# A minibinder for a nitroreductase: nonpolar surface among acidic side chains

How do you cover a patch of protein where oily side chains sit right beside acidic ones? Burying nonpolar surface is usually favorable, but a carboxylate that loses its water needs a polar partner in return. That is the problem posed by our target, a nitroreductase from Spirochaetales, and we approach it with a helical minibinder of 94 residues.

Here is the target: MMQVDHKAHVILSAMERRYACKRFNPTQKIAAQDLDLILEAGRLAPSSFGLEHWHFFVSREQAMLNCFYEACFSQENIRTCAALITIAVRTAPAYHPESDFVRSRAERFPGGYPVFIEEYRSYWEFLTQSGAVEAWARSQGYIAAANMMTMAASLGIDSCAIEGYKEEAVLAILDLPRRDWRISLLLPLGYRDEPIREKIRMPKESIITGYQ

And here is the starting binder: MSFYEAIGGNSEIDKTPEGVVKRIFYSLAKRYAEAEEIDEEIVEFVIAVLDFMIGFKEISEELREFLKEKKEQVKNGEDSEKIVQDFIDKYINN

Every structure, and the direction of every shift in binding, is a computed prediction that no measurement has confirmed. Each trial alters the best design so far, which we call the parent sequence, and is compared with it. All changes are in the binder.

## The helical face and its margins

Trial 1 is L28V, in helix 3, and the predicted effect is neutral. Binder L28 has no consistent contact with the target, and the shorter valine only grazes target A172. Elsewhere, binder E58 loses its hydrogen bond to target N66. Neither side chain seems to offer the interface much at position 28, and the parent sequence keeps its leucine.

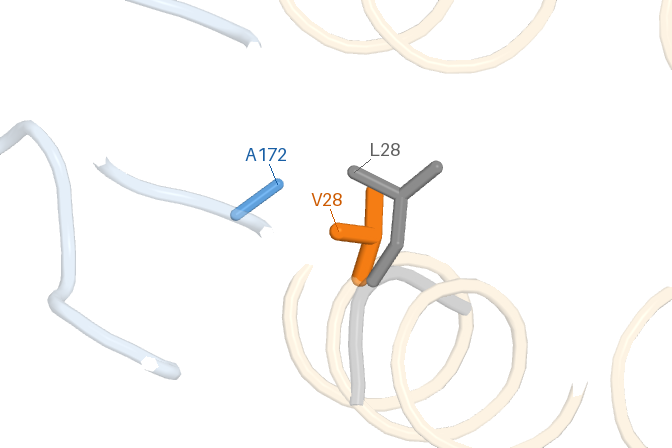
L28V beside target A172, with the old side chain in gray, the new one in orange and the target in blue. Each close-up shows one of several predicted models, with close polar atoms joined by dashes; some don't hold up in repeat predictions, and the text doesn't count them.

Trial 2 pairs K15F in helix 2 with A48L in helix 4, for a large predicted loss. In the parent sequence, K15 rests against target E61 and A48 against target E168; the variant cannot be placed reliably. Both changes bring nonpolar bulk toward acidic residues, which may be the trouble, but we cannot divide the blame.

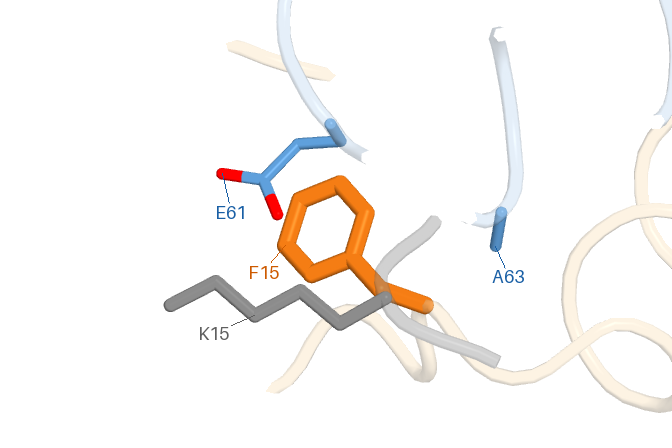
K15F with target E61 and A63, the variant superimposed on the parent's pose.

In trial 3, I24H in helix 3 ranks far worse. The isoleucine lies against target A172 and I173, and with histidine no dependable binding arrangement emerges. A flat, polar ring is probably a poor substitute for a branched hydrocarbon on this nonpolar surface.

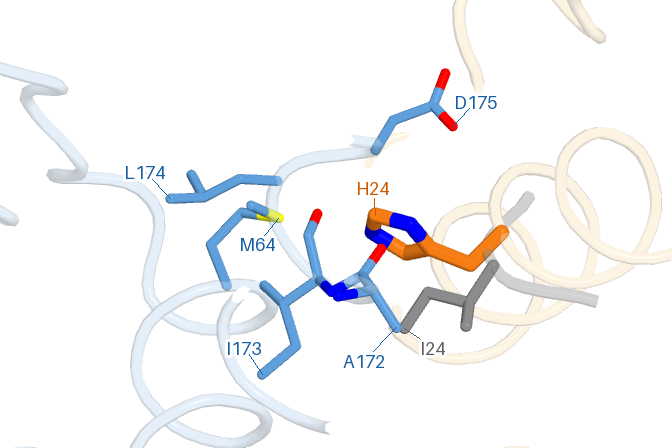
I24H among target M64, A172, I173, L174 and D175.

Two turns along the same helix, trial 4 makes R31M, and the predicted effect is strongly negative. The arginine forms a salt bridge with target D175, hydrogen bonds to its backbone, and lies along both D175 and P177. With methionine, the binder's position becomes uncertain. Methionine is also long and flexible, so the likely missing ingredient is the charged, hydrogen-bonding tip.

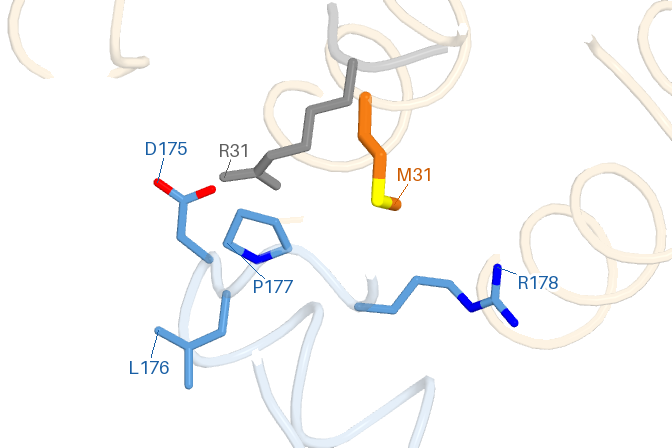
R31M beside target D175, L176, P177 and R178.

Trial 5, V49K in helix 4, underperforms badly in silico. Valine fits against target E168 and A172, while the lysine variant has no convincing placement. You might expect lysine to pair with the glutamate, but the space seems better suited to something compact and uncharged. Our parent sequence is still the starting design.

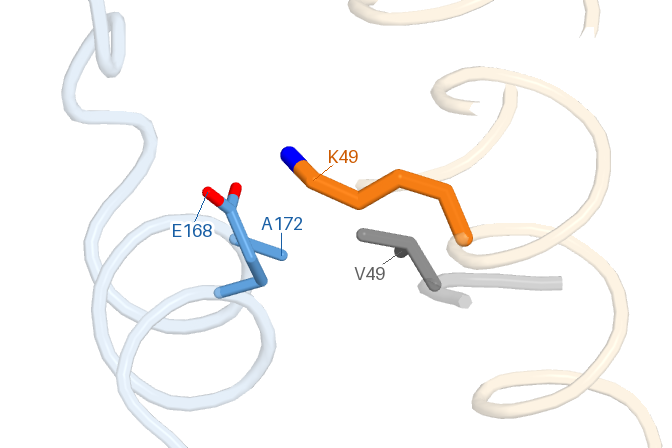
V49K with target E168 and A172.

## Target D175 and the neighboring helix

Trial 6 makes S27N in helix 3 and gives a predicted gain. Serine already hydrogen bonds to target D175. Asparagine preserves that bond and also settles against the aspartate, so its extra reach plausibly adds contact while keeping a polar partner for the acid. N27 joins the parent sequence.

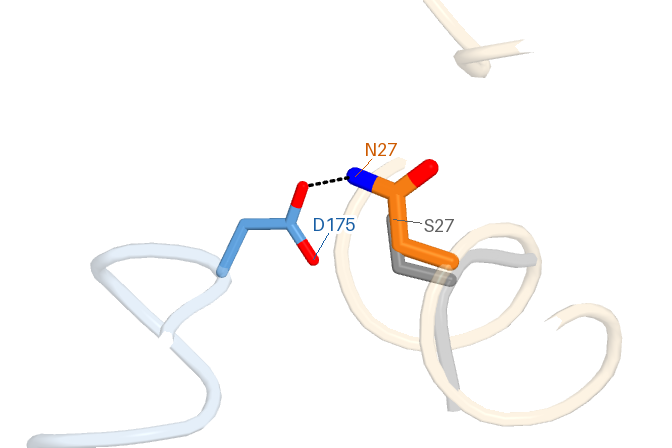
S27N next to target D175.

With V49E, trial 7 ranks far worse. Where valine meets target E168 and A172, glutamate leaves us without a trustworthy complex. Repulsion from E168 could contribute, but lysine also fares poorly here. The simpler inference is that a long, charged side chain of either sign does not fit.

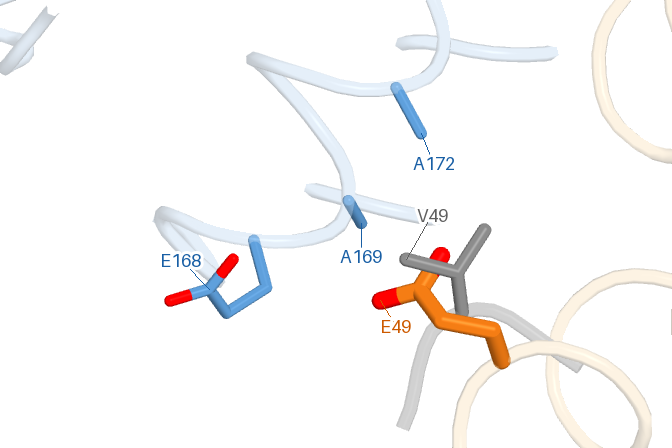
V49E with target E168, A169 and A172.

Trial 8 combines R31A with F52I, and the result is a large predicted loss. Binder R31 supplies the salt bridge to target D175, while F52, in helix 4, spreads across target C67, E70, A71, A169 and I173. The variant has no reliable placement. Alanine removes the charge and isoleucine gives up the broad ring, but since replacing R31 can be so costly by itself, we cannot tell what F52I contributes.

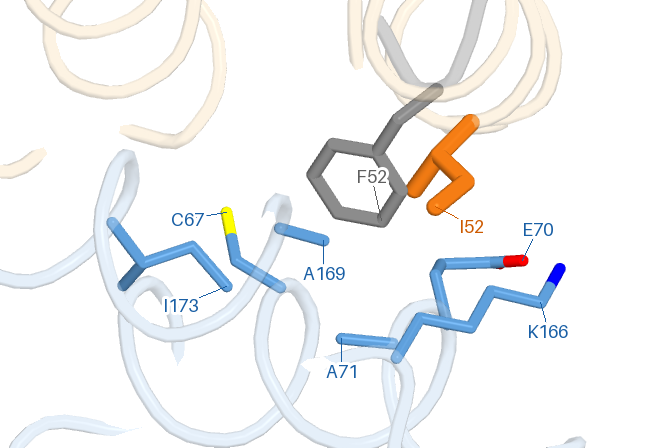
F52I among target C67, E70, A71, K166, A169 and I173.

For R31L alone, in trial 9, the predicted effect is strongly negative. Arginine's contacts with target D175 and P177 give way to an uncertain binding mode. Leucine could in principle lie against a proline, but like methionine it has nothing to offer a carboxylate. The parent sequence still carries only S27N.

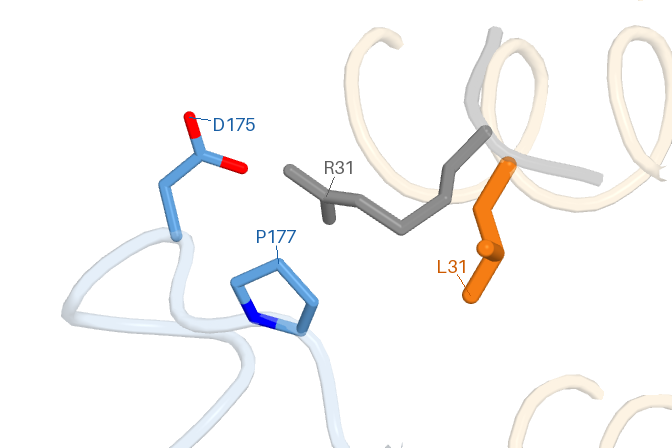
R31L with target D175 and P177, the variant overlaid on the parent's pose.

## The binder's loop and central helices

Trial 10 makes F56V, in the loop after helix 4, and it outperforms the parent sequence in silico. Phenylalanine touches target N66, C67 and E70; valine keeps only E70. Meanwhile, binder P17 comes against target A63 and binder E58 against target N66, and binder D14 leaves target M64. Perhaps the smaller side chain lets the whole binder seat itself more comfortably, since the local contacts alone do not explain the gain. We carry V56 forward.

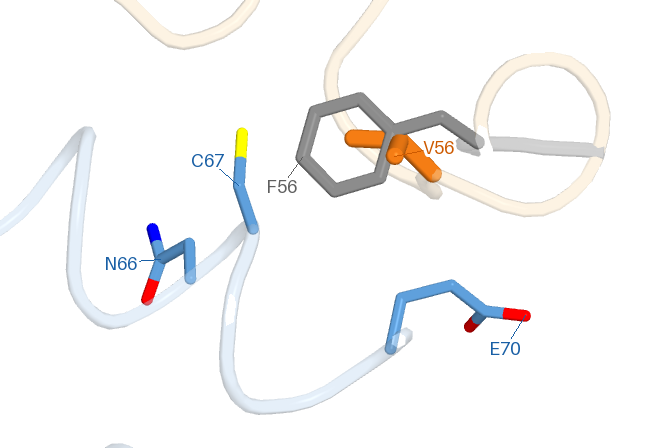
F56V beside target N66, C67 and E70.

Trial 11 brings together R31W and V49K, and ranks far worse. In the parent sequence, R31 pairs with target D175 and touches P177, while V49 meets target E168 and A172. The variant cannot be positioned with confidence. V49K alone gives a large predicted loss on an earlier parent, so we learn little about tryptophan itself.

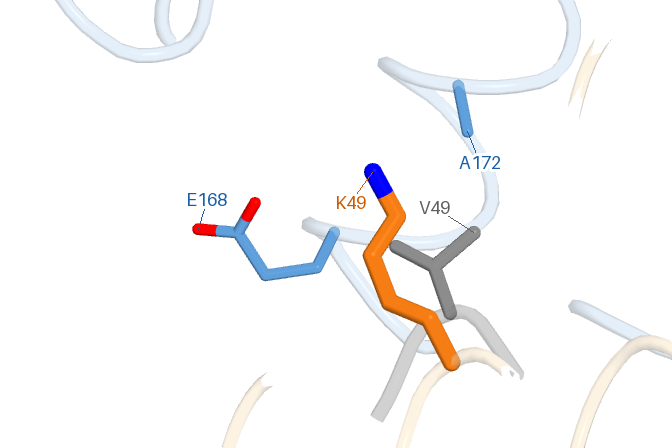
V49K, from the paired changes, with target E168 and A172.

In trial 12, E41N in helix 4 and E58R in the loop produce a large predicted loss. Binder E41 has a salt bridge to target R178, and binder E58 leans on target N66; neither replacement holds a lasting contact. Binder P17 also parts from target A63, and binder V56 from target E70, although R31 regains its hydrogen bond to the backbone of target D175. Losing the ion pair may matter, as may reversing the loop residue's charge, but this trial cannot separate them.

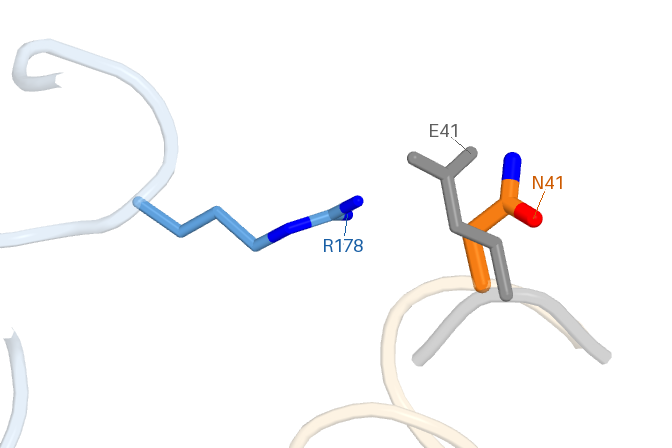
E41N near target R178.

Trial 13, R31I, underperforms by a wide margin in silico. This time we can inspect the modelled complex: arginine's salt bridge to target D175 and its contact with P177 are gone, and isoleucine finds no regular partner. Binder V20 also loses touch with target A63. Methionine, leucine and isoleucine all suggest that nonpolar bulk cannot replace arginine's charge and reach.

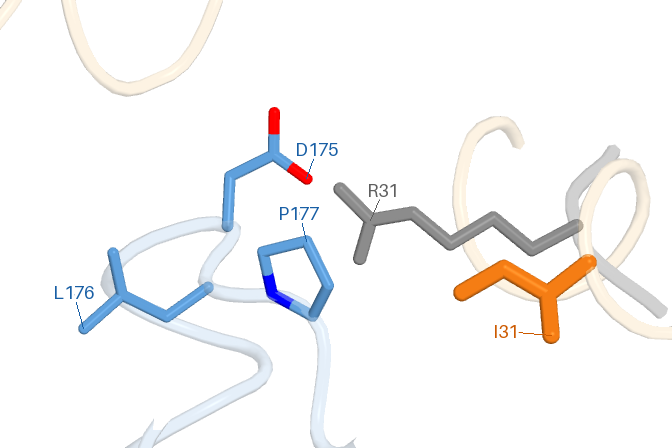
R31I beside target D175, L176 and P177.

Trial 14 is I24F, and its predicted effect is strongly negative. Isoleucine covers target A172 and I173, whereas phenylalanine keeps I173, leaves A172 and reaches target M64 and C67. Its neighbors lose out: binder P17 separates from target A63, binder V20 from target C67, and binder R23 no longer hydrogen bonds to the backbone of target I173. Taken with histidine, this suggests that shape matters here and that being hydrophobic is not enough. The parent sequence remains the one with S27N and F56V.

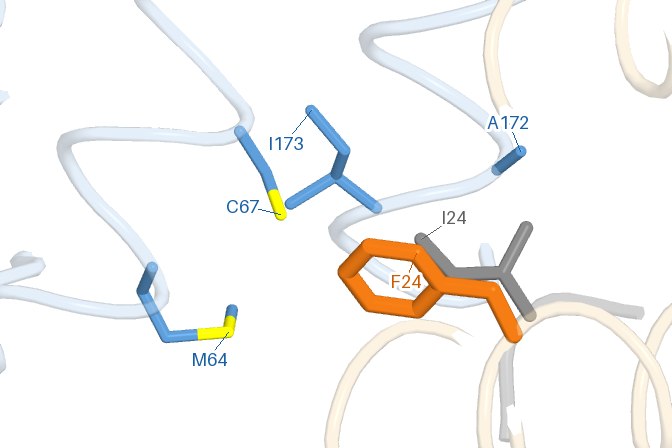
I24F among target M64, C67, A172 and I173.

## Helix 2 and the rim

Trial 15 combines D14L in helix 2 with L28V in helix 3, and it ranks better. Position 14 only brushes target A63, whether as aspartate or leucine. Valine at 28 just reaches target A172, where leucine has no consistent contact. The neutral result for L28V alone points toward D14L, but that comes from a different parent, so the pair may be acting together. These faint contacts do not explain the gain. Both changes enter the parent sequence.

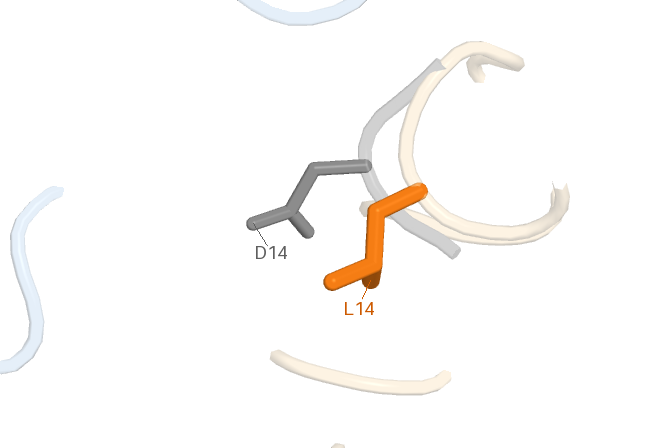
D14L, with no target residue near enough to be drawn.

Trial 16 makes L14A and E41F, and we get a predicted loss. Alanine gives up leucine's light touch on target A63. Binder E41 only skims target R178 in this parent, and phenylalanine makes a backbone hydrogen bond with that residue, an interaction that does not use its ring. Binder R23 loses its hydrogen bond to the backbone of target I173, which may contribute. Either change could be responsible, and neither is kept.

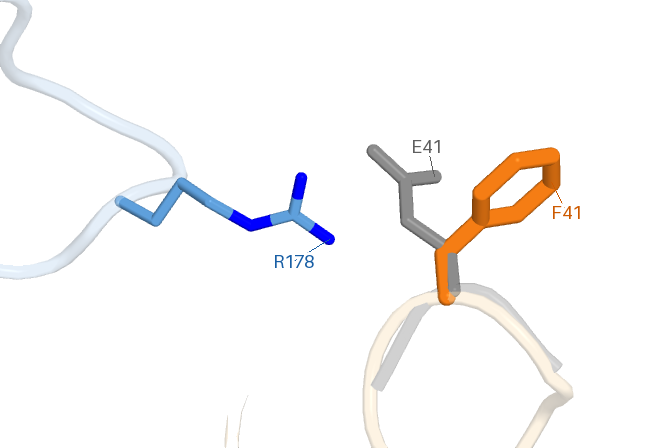
E41F near target R178.

## The interface as a whole

The best design overall comes from trial 15. It carries D14L, S27N, L28V and F56V, ranks far better than the start, and has a confidently predicted interface.

Here is its sequence: MSFYEAIGGNSEILKTPEGVVKRIFYNVAKRYAEAEEIDEEIVEFVIAVLDFMIGVKEISEELREFLKEKKEQVKNGEDSEKIVQDFIDKYINN

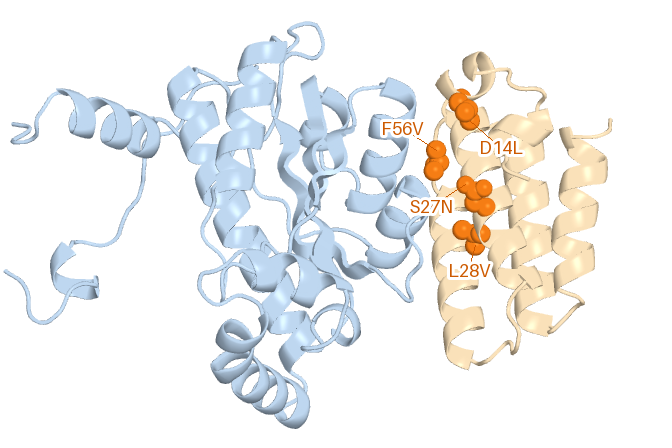
The final complex, with the target in pale blue, the binder in pale orange and the side chains that differ from the start as orange spheres.

So what does this target want from a binder? At the center, the predictions favor branched, nonpolar side chains: binder I24 on target A172 and I173, and binder V49 on target E168 and A172. Binder V20 and F52 extend that surface across target C67, with F45 and A48 against target E168, although none of these is tested alone.

Around the center, the predictions favor polar partners. The clearest case is arginine at binder position 31, paired with target D175, with asparagine preferred to serine beside it at 27. In the final model, binder R23 hydrogen bonds to the backbone of target I173, binder K57 forms a salt bridge with target E70, and binder E58 rests on target N66. At the edges, valine is preferred to phenylalanine at 56, and L14 and V28 are favored as a pair.

What the predictions say to avoid is a ring at 24, a charge at 49 or a nonpolar replacement at 31. The paired trials also advise caution about nonpolar bulk at 15 and 48, and about replacing the glutamates at 41 and 58.